Side-chain substitutions in a helical minibinder against a helix-turn-helix domain protein

The starting design is a 77-residue minibinder whose two helices, joined by a loop, lie along a helical stretch near the C-terminus of its target, a helix-turn-helix domain protein.

Target sequence: MNTISKNIKRFRQKKGWSQREVAEQLNISIPAFSKIENGITDINLKRLGQIATLLEASIMDLMATDGENPQSKHSMHVNMLKIKLAKKEEEVIDLQRRVIELYEEVKKKNKGN

Starting design: NNLSPGGQLREARRALRRIIREAARAKVELNAIRSELEELADEAAQLEGGEQYDDLIDTLFSQIDDFDDIVNEFMAQ

The predicted pose of the binder on its target:
Amino acid sequence: MNTISKNIKRFRQKKGWSQREVAEQLNISIPAFSKIENGITDINLKRLGQIATLLEASIMDLMATDGENPQSKHSMHVNMLKIKLAKKEEEVIDLQRRVIELYEEVKKKNKGN
Amino acid sequence: NNLSPGGQLREARRALRRIIREAARAKVELNAIRSELEELADEAAQLEGGEQYDDLIDTLFSQIDDFDDIVNEFMAQ
């Protein structure tokens, strides 16, 4: 089962819709939609866009890899931001310490004059 | 270690020149950190929930600005 078919099924089930309901909205047969959802039949970009709109998702949501839903991918992105910001905070604190030490050293040398 | 007055002056000048070079290096690092923080601030502004980091980001920018002032005074000697 490919990534797109897996995501179509996931978003359909999340909305609580049957394959029949989606097939009717797309004006195709139930078996035709079932083949799409199970990865048996390829879909073109136009059909993918129709499915994305119907399921209130983006084409990018349906193409997402390694994330089984957009909320999981969003959470990972927010966690990465948190890690990056924590790293910058450490760099600023380290720089602060280094600058203060240099300033204090200069003050000691000037007084030793 | 009883250095003559002239030897003490020469050592003080060497130490000062080293400290000024270290301050210039710190300035370069500060500018790099500022640029990276600006990119992270843009990333946070584009994320739903990223506003929870606004206070941290503002604090970091303020600290960077404070140290930029200190480093500039240092390099103006």
């Amino acid at each position: 089962m490919n990534t797109i078919s897996k995501n179509i099924k996931r978003f359909r089930q999340k909305k609580g819709w049957s394959q029949r309901e989606v097939a009717e909205q797309l004006n195709i047969s139930i078996p035709a939609f079932s083949k799409i959802e199970n990865g048996i039949t390829d879909i073109n970009l136009k059909r993918l866009g129709q499915i994305a709109t119907l399921l209130e998702a983006s084409i990018m949501d349906l193409m997402a890899t390694d994330g089984e839903n957009p909320q999981s991918k969003h959470s990972m992105h927010v966690n990465m931001l948190k890690i990056k910001l924590a790293k910058k905070e450490e760099e600023v604190i380290d720089l602060q310490r280094r600058v203060i030490e240099l300033y204090e050293e200069v003050k000691k040398k000037n007084k030793g004059n | 270690n009883n250095l003559s007055p002239g030897g003490q002056l020469r050592e003080a000048r060497r130490a000062l020149r080293r400290i000024i070079r270290e301050a210039a290096r710190a300035k370069v690092e500060l500018n790099a950190i500022r640029s990276e923080l600006e990119e992270l601030a843009d990333e946070a502004a584009q994320l739903e929930g990223g506003e929870q980091y606004d206070d941290l980001i503002d604090t970091l920018f303020s600290q960077i600005d404070d140290f930029d002032d200190i480093v500039n005074e240092f390099m103006a000697q």

Every structure and outcome described here reflects a computed view of the interface, and none is a laboratory measurement.

The target presents a hydrophobic stripe running from Val78 through Leu81, Leu85, Val92, Leu95, Val99 and Leu102 to Val106. The binder's loop sits at the Val78 end, and its helices share the length of the stripe. Along one flank, glutamates of the first helix form salt bridges with target Lys84, Lys88 and Arg98. Each round makes one substitution in the parent sequence, the best binder up to that point, and is judged against it.

The first round changes Leu60 to Pro, and this variant is predicted to lose affinity. Leu60, in the second helix, rests against target Glu89 and Val92, whereas the proline variant cannot be placed reliably on the target. Proline lacks the amide hydrogen that a helix needs, so it probably disturbs the backbone as well as removing the leucine's contacts.

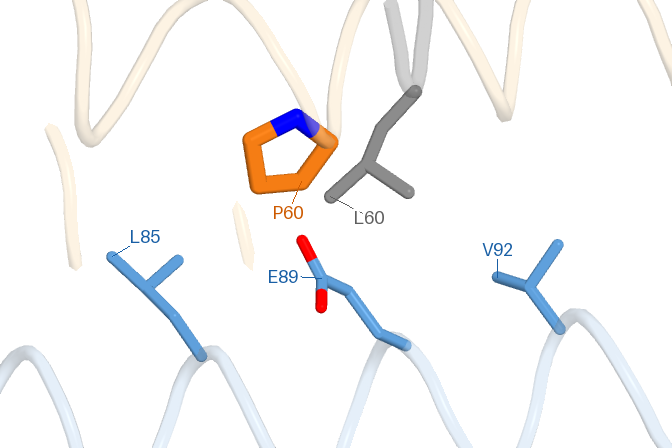
Leu60 to Pro near target Leu85, Glu89 and Val92, with the old side chain in gray, the new one in orange and target residues in blue. Here and below, any dashes link polar atoms that lie close in one sampled model; a bond that most other predictions lack is treated as absent in the text.

Once Phe74 is changed to Met, the binder is expected to grip the target more tightly than the parent sequence does. Near the end of the second helix, the phenylalanine meets target Leu102, Tyr103 and Val106, and methionine retains Leu102 and Val106. With no new partner to explain the gain, one inference is that a flexible chain fits these aliphatic residues better than a rigid ring. Met74 is carried forward.

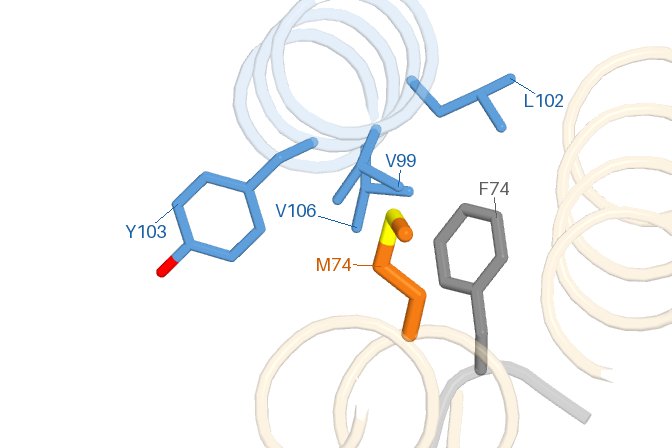
Phe74 to Met beside target Val99, Leu102, Tyr103 and Val106.

Our calculations indicate that Tyr53 to Phe favors complex formation. Early in the second helix, the tyrosine lies against target Leu81, Lys82 and Leu85; phenylalanine keeps these and adds Val78. Removing the hydroxyl, which is costly to bury without a partner, may let the ring settle further into this largely nonpolar patch. Phe53 joins Met74 in the parent sequence.

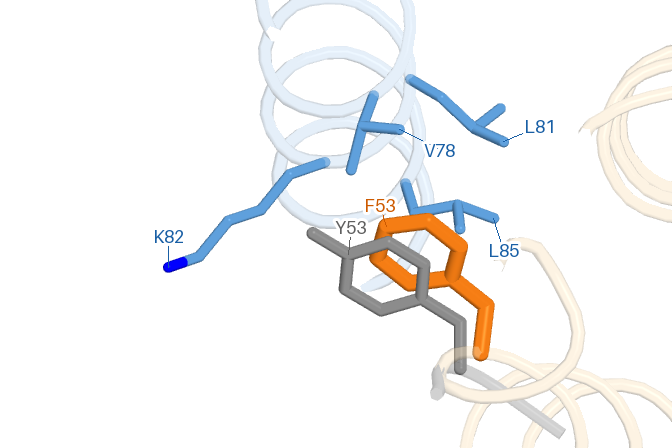
Tyr53 to Phe among target Val78, Leu81, Lys82 and Leu85.

Ile19 to Tyr, in the first helix, seems to diminish predicted affinity. Isoleucine contacts target Glu105 and Val106, while tyrosine reaches Leu102, Tyr103 and Val106. Some contacts form elsewhere, but binder Leu60 and Gln63 leave target Val92, and binder Ile70 leaves target Val99. The larger ring may be accommodated at the expense of the second helix, and Ile19 stays.

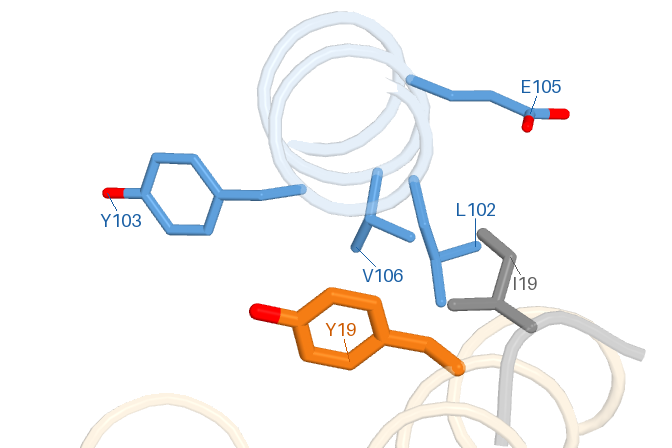
Ile19 to Tyr with target Leu102, Tyr103, Glu105 and Val106.

Our model estimates that Leu37 to Phe weakens binding. This first-helix leucine only grazes target Leu85, and phenylalanine finds no lasting contact. Binder Glu36 also loses its packing against target Lys88, and binder Glu43 its salt bridge to target Lys84. Extra bulk at the margin of the interface appears to unsettle its neighbors, so leucine is retained.

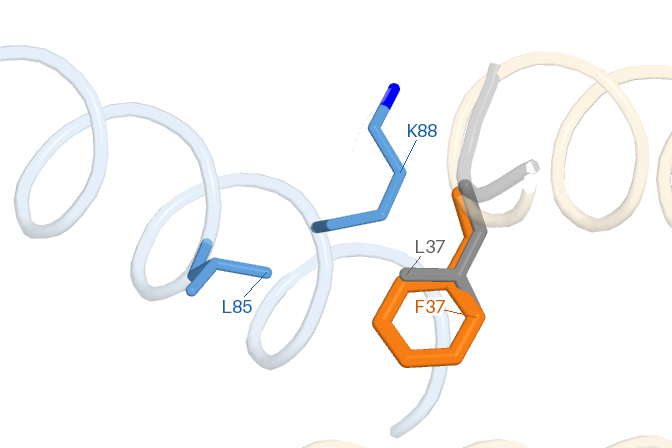
Leu37 to Phe near target Leu85 and Lys88.

The Ala23 to Asn variant loses affinity in the prediction and is set aside. Both residues merely brush target Leu102 from the first helix, so the contacts do not explain the loss. Asparagine's much lower preference for helices is a possible cause.

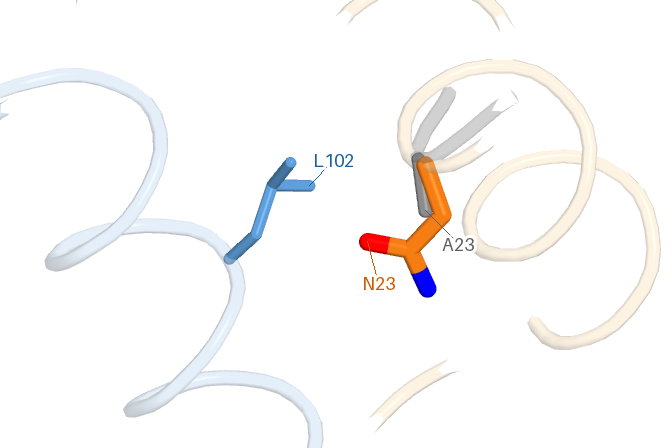
Ala23 to Asn beside target Leu102.

With Leu30 changed to Phe, the binder is expected to hold the target about as tightly as before. From the middle of the first helix, leucine touches target Leu95, and phenylalanine extends to Val99 as well. Other contacts are both made and broken, which may offset the added coverage. The parent sequence keeps Leu30.

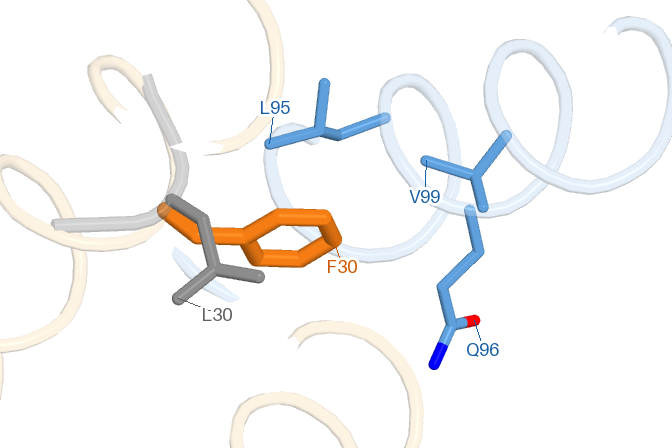
Leu30 to Phe with target Leu95, Gln96 and Val99.

Our calculations indicate that Gln63 to Tyr is roughly neutral toward complex formation. Either side chain leans on target Val92 from the second helix, and a new contact between binder Phe67 and target Leu95 brings no evident benefit. The ring itself finds no additional partner, and it is not adopted.

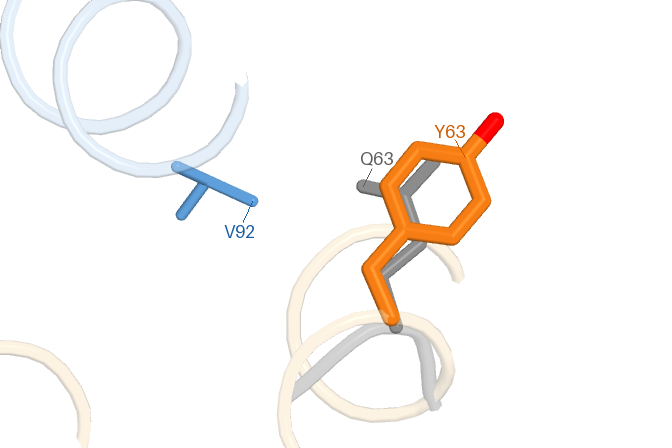
Gln63 to Tyr beside target Val92.

Glu36 to Arg seems to diminish predicted affinity sharply. In the first helix, the glutamate lies along target Lys88 and forms a salt bridge with it, although it is also close to the like charge of target Glu91. Arginine could in principle pair with Glu91, yet the variant has no dependable bound arrangement. Replacing attraction to Lys88 with repulsion probably outweighs any such relief, and Glu36 remains.

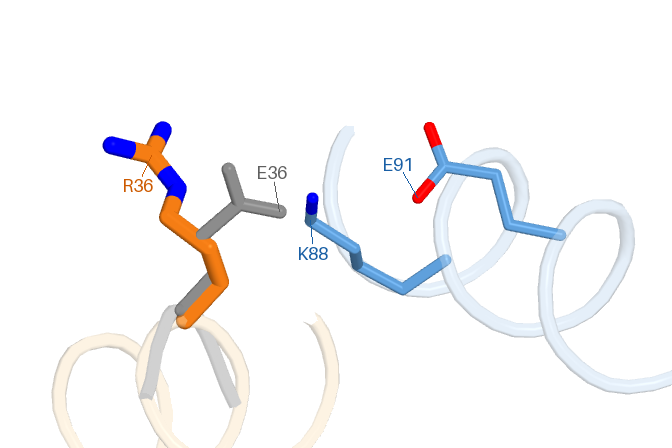
Glu36 to Arg near target Lys88 and Glu91.

Our model estimates that Phe53 to Leu greatly diminishes binding. Leucine touches the same target residues as the ring, namely Val78, Leu81, Lys82 and Leu85. Among the changes around it, however, binder Leu40 parts from target Leu81, and binder Glu43 loses its salt bridge to target Lys84. Taken with the tyrosine result, this suggests that the site prefers a broad, wholly nonpolar ring, and Phe53 is kept.

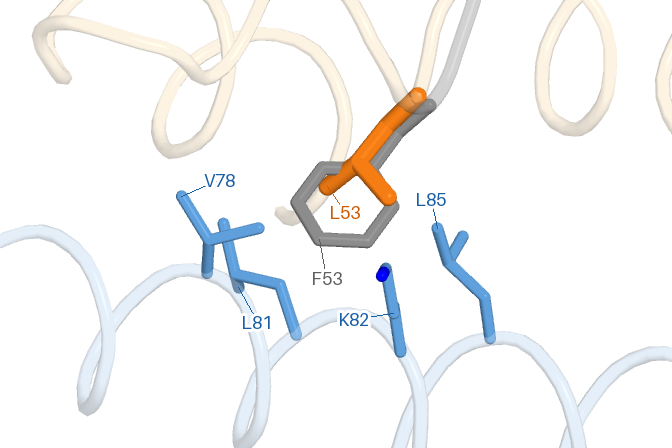
Phe53 to Leu among target Val78, Leu81, Lys82 and Leu85, with the old binder laid onto the new pose.

The Glu29 to Gln variant is predicted to keep its affinity. The salt bridge from this first-helix position to target Arg98 becomes a hydrogen bond to the same residue. A neutral polar partner apparently serves about as well as a charged one here. Without an advantage, the substitution is not carried forward.

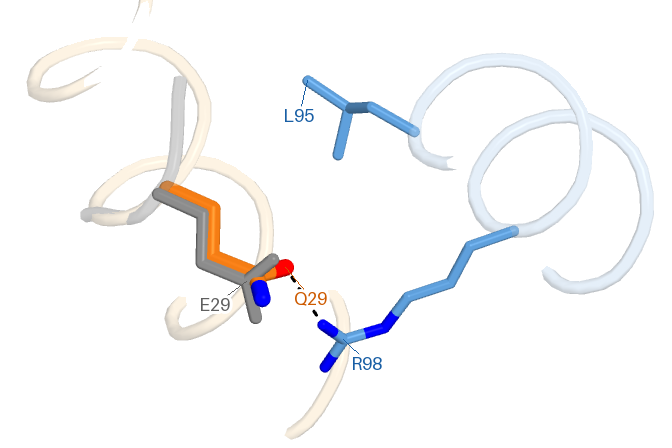
Glu29 to Gln with target Leu95 and Arg98.

Once Phe67 is changed to Ile, the modelled binder grips the target more tightly. In the second helix, phenylalanine contacts target Gln96, whereas isoleucine engages both Gln96 and Val99. Binder Glu29 and Leu56 also meet target Leu95 and Leu85, respectively, and binder Glu73 gains a hydrogen bond to target Tyr103. The more compact side chain may let the helices seat more closely. Ile67 enters the parent sequence alongside Phe53 and Met74.

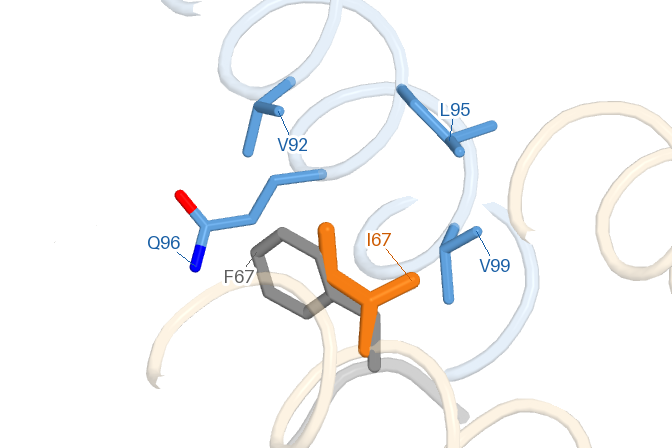
Phe67 to Ile near target Val92, Leu95, Gln96 and Val99.

Our calculations indicate that Leu47 to Ser disfavors complex formation. This loop leucine covers target His74, His77 and Val78, while serine makes no persistent contact. The binder shifts, losing the salt bridge from its Glu43 to target Lys84 and the backbone hydrogen bond between its Glu48 and target His74. Leu47 probably anchors this end of the interface, and it stays.

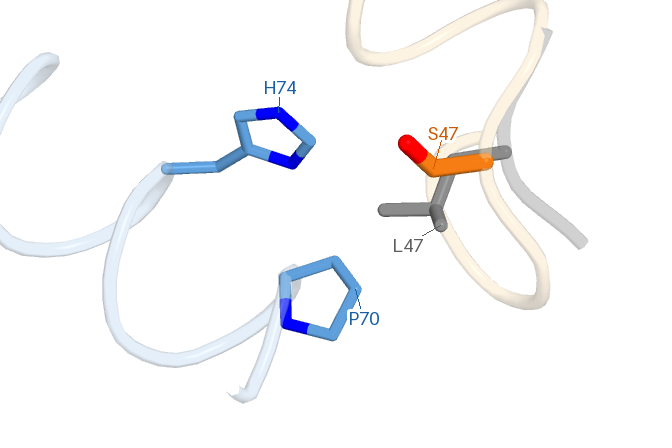
Leu47 to Ser near target Pro70 and His74, with the old binder superimposed on the new pose.

Gln77 to Asn seems to leave predicted affinity intact. At the binder's C-terminus, neither amide engages the target consistently, so shortening the side chain presumably matters little. Binder Leu56 loses touch with target Leu85 at no apparent cost, and the parent sequence is unchanged.

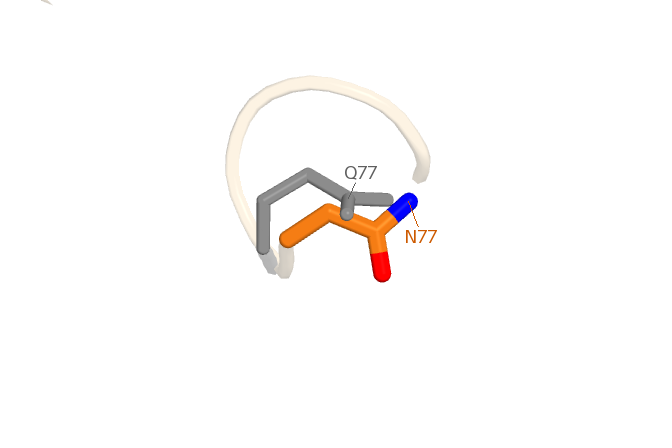
Gln77 to Asn, with no target residue near enough to draw.

Our model estimates that Gln63 to His makes little difference to binding. Glutamine rests on target Val92, whereas histidine only skims Val92 and Gln96, and binder Phe53 and Leu56 slip from target Val78 and Leu85, respectively. As with tyrosine, the result suggests a tolerant position that contributes little. Gln63 is retained.

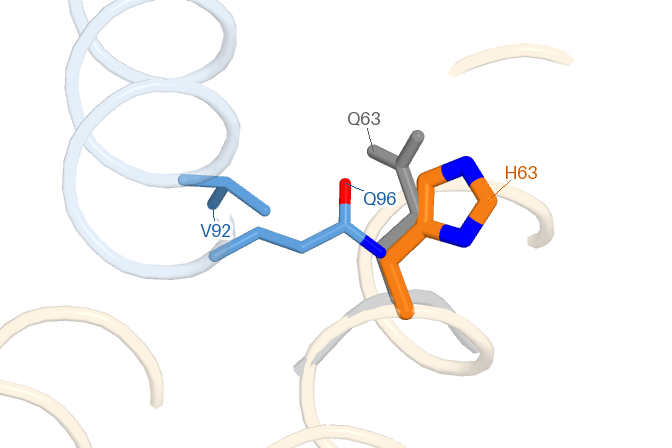
Gln63 to His beside target Val92 and Gln96.

The Arg18 to Tyr variant keeps about the same computed affinity and is not adopted. Arginine reaches from the first helix to form a salt bridge with target Glu105, and tyrosine offers no stable contact in its place. The bridge may be worth little because water competes for both charges.

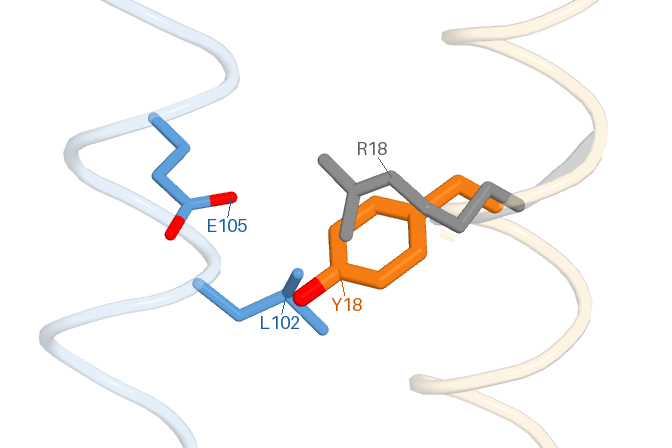
Arg18 to Tyr near target Leu102 and Glu105.

With Ile67 changed to Glu, the binder is expected to hold the target more loosely. Glutamate preserves the contacts with target Gln96 and Val99 and even adds a hydrogen bond to Gln96. The cost of stripping water from a carboxylate beside the hydrophobic stripe probably exceeds what that bond returns, so Ile67 remains.

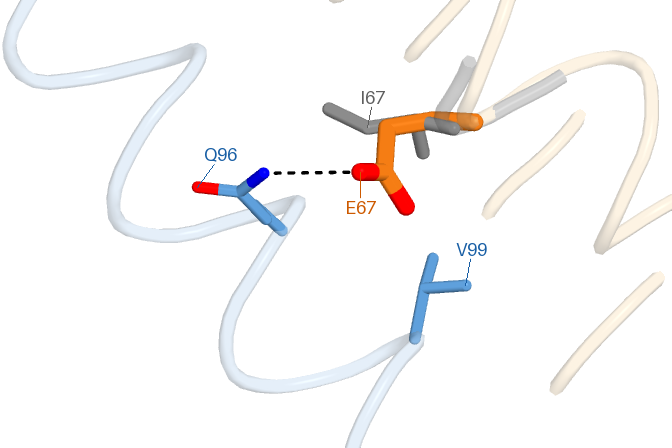
Ile67 to Glu beside target Gln96 and Val99, with the old binder laid onto the new pose.

Our calculations indicate that Ala15 to Gln is about neutral toward complex formation. Both residues touch target Lys109 from the first helix, at the far end of the interface from the loop. There seems to be room for the longer side chain, but it gains no new partner, and alanine stays.

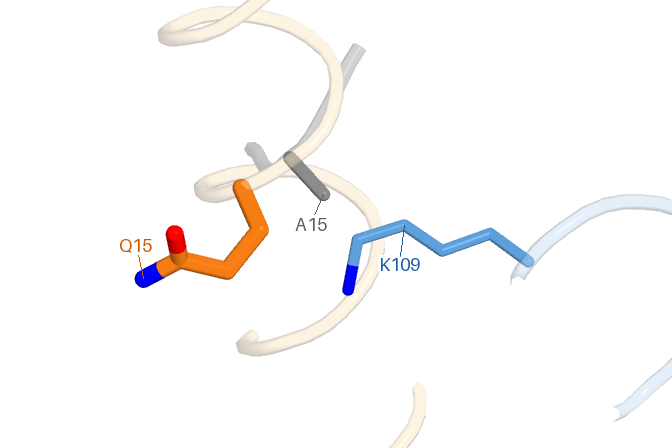
Ala15 to Gln beside target Lys109.

Leu47 to Ala seems to diminish predicted affinity greatly and is set aside. Alanine maintains none of the loop leucine's contacts with target His74, His77 and Val78, and the binder moves. Even distant binder Ile19 trades target Val106 for Leu95, while binder Glu22 leaves target Leu102. Since both alanine and serine fall short, leucine's reach and nonpolar bulk probably help hold the binder in register.

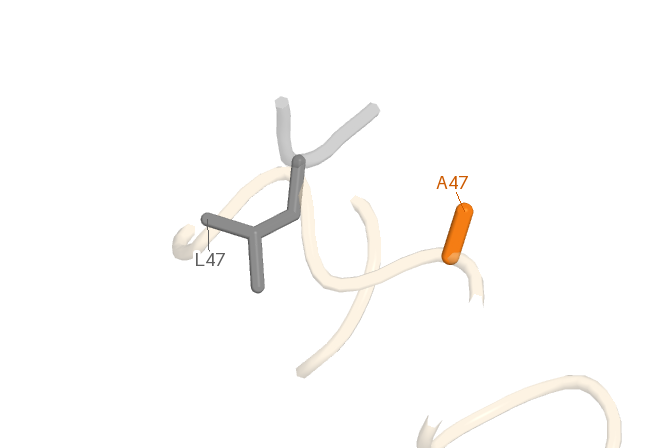
Leu47 to Ala, with the old binder superimposed on the new pose and no target residue near enough to draw.

The best design of the series combines Tyr53 to Phe, Phe67 to Ile and Phe74 to Met. It ranks far above the starting design in predicted binding, and its interface is modelled with confidence.

Final sequence: NNLSPGGQLREARRALRRIIREAARAKVELNAIRSELEELADEAAQLEGGEQFDDLIDTLFSQIDDIDDIVNEMMAQ

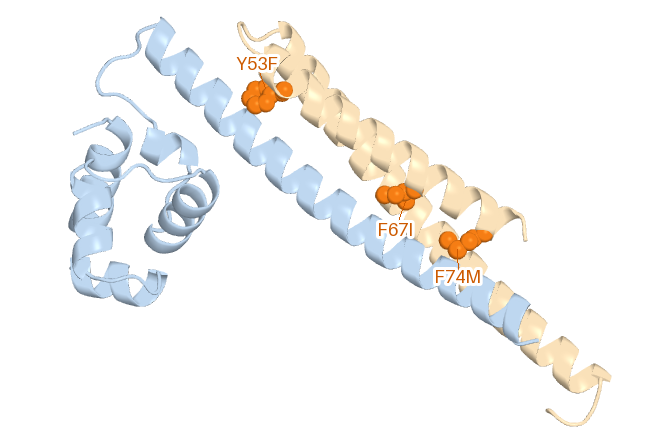
The whole final complex, with the target in pale blue, the binder in pale orange and side chains that differ from the start as orange spheres.

Against this target, the predictions favor nonpolar side chains matched in shape to each part of the stripe. At the loop end, they favor binder Leu47 against target His74, His77 and Val78, and phenylalanine over tyrosine or leucine at binder position 53. Further along they prefer aliphatic residues to the rings tried, with binder Ile67 at target Val99, and binder Ile19 and Met74 around target Leu102 and Val106. Binder Leu30, Leu40, Ile57, Leu60 and Ile64 line the stretch between, although most of these are not varied here.

Among polar contacts, the predictions favor keeping binder Glu36 opposite target Lys88, whereas binder position 29 accepts a neutral hydrogen-bonding residue, and positions 15, 18, 63 and 77 tolerate the substitutions tried. In the binder, they argue against a small residue at 47, a positive charge at 36, a negative charge at 67, aromatic bulk at 19 or 37, and poor helix formers such as proline at 60 or asparagine at 23.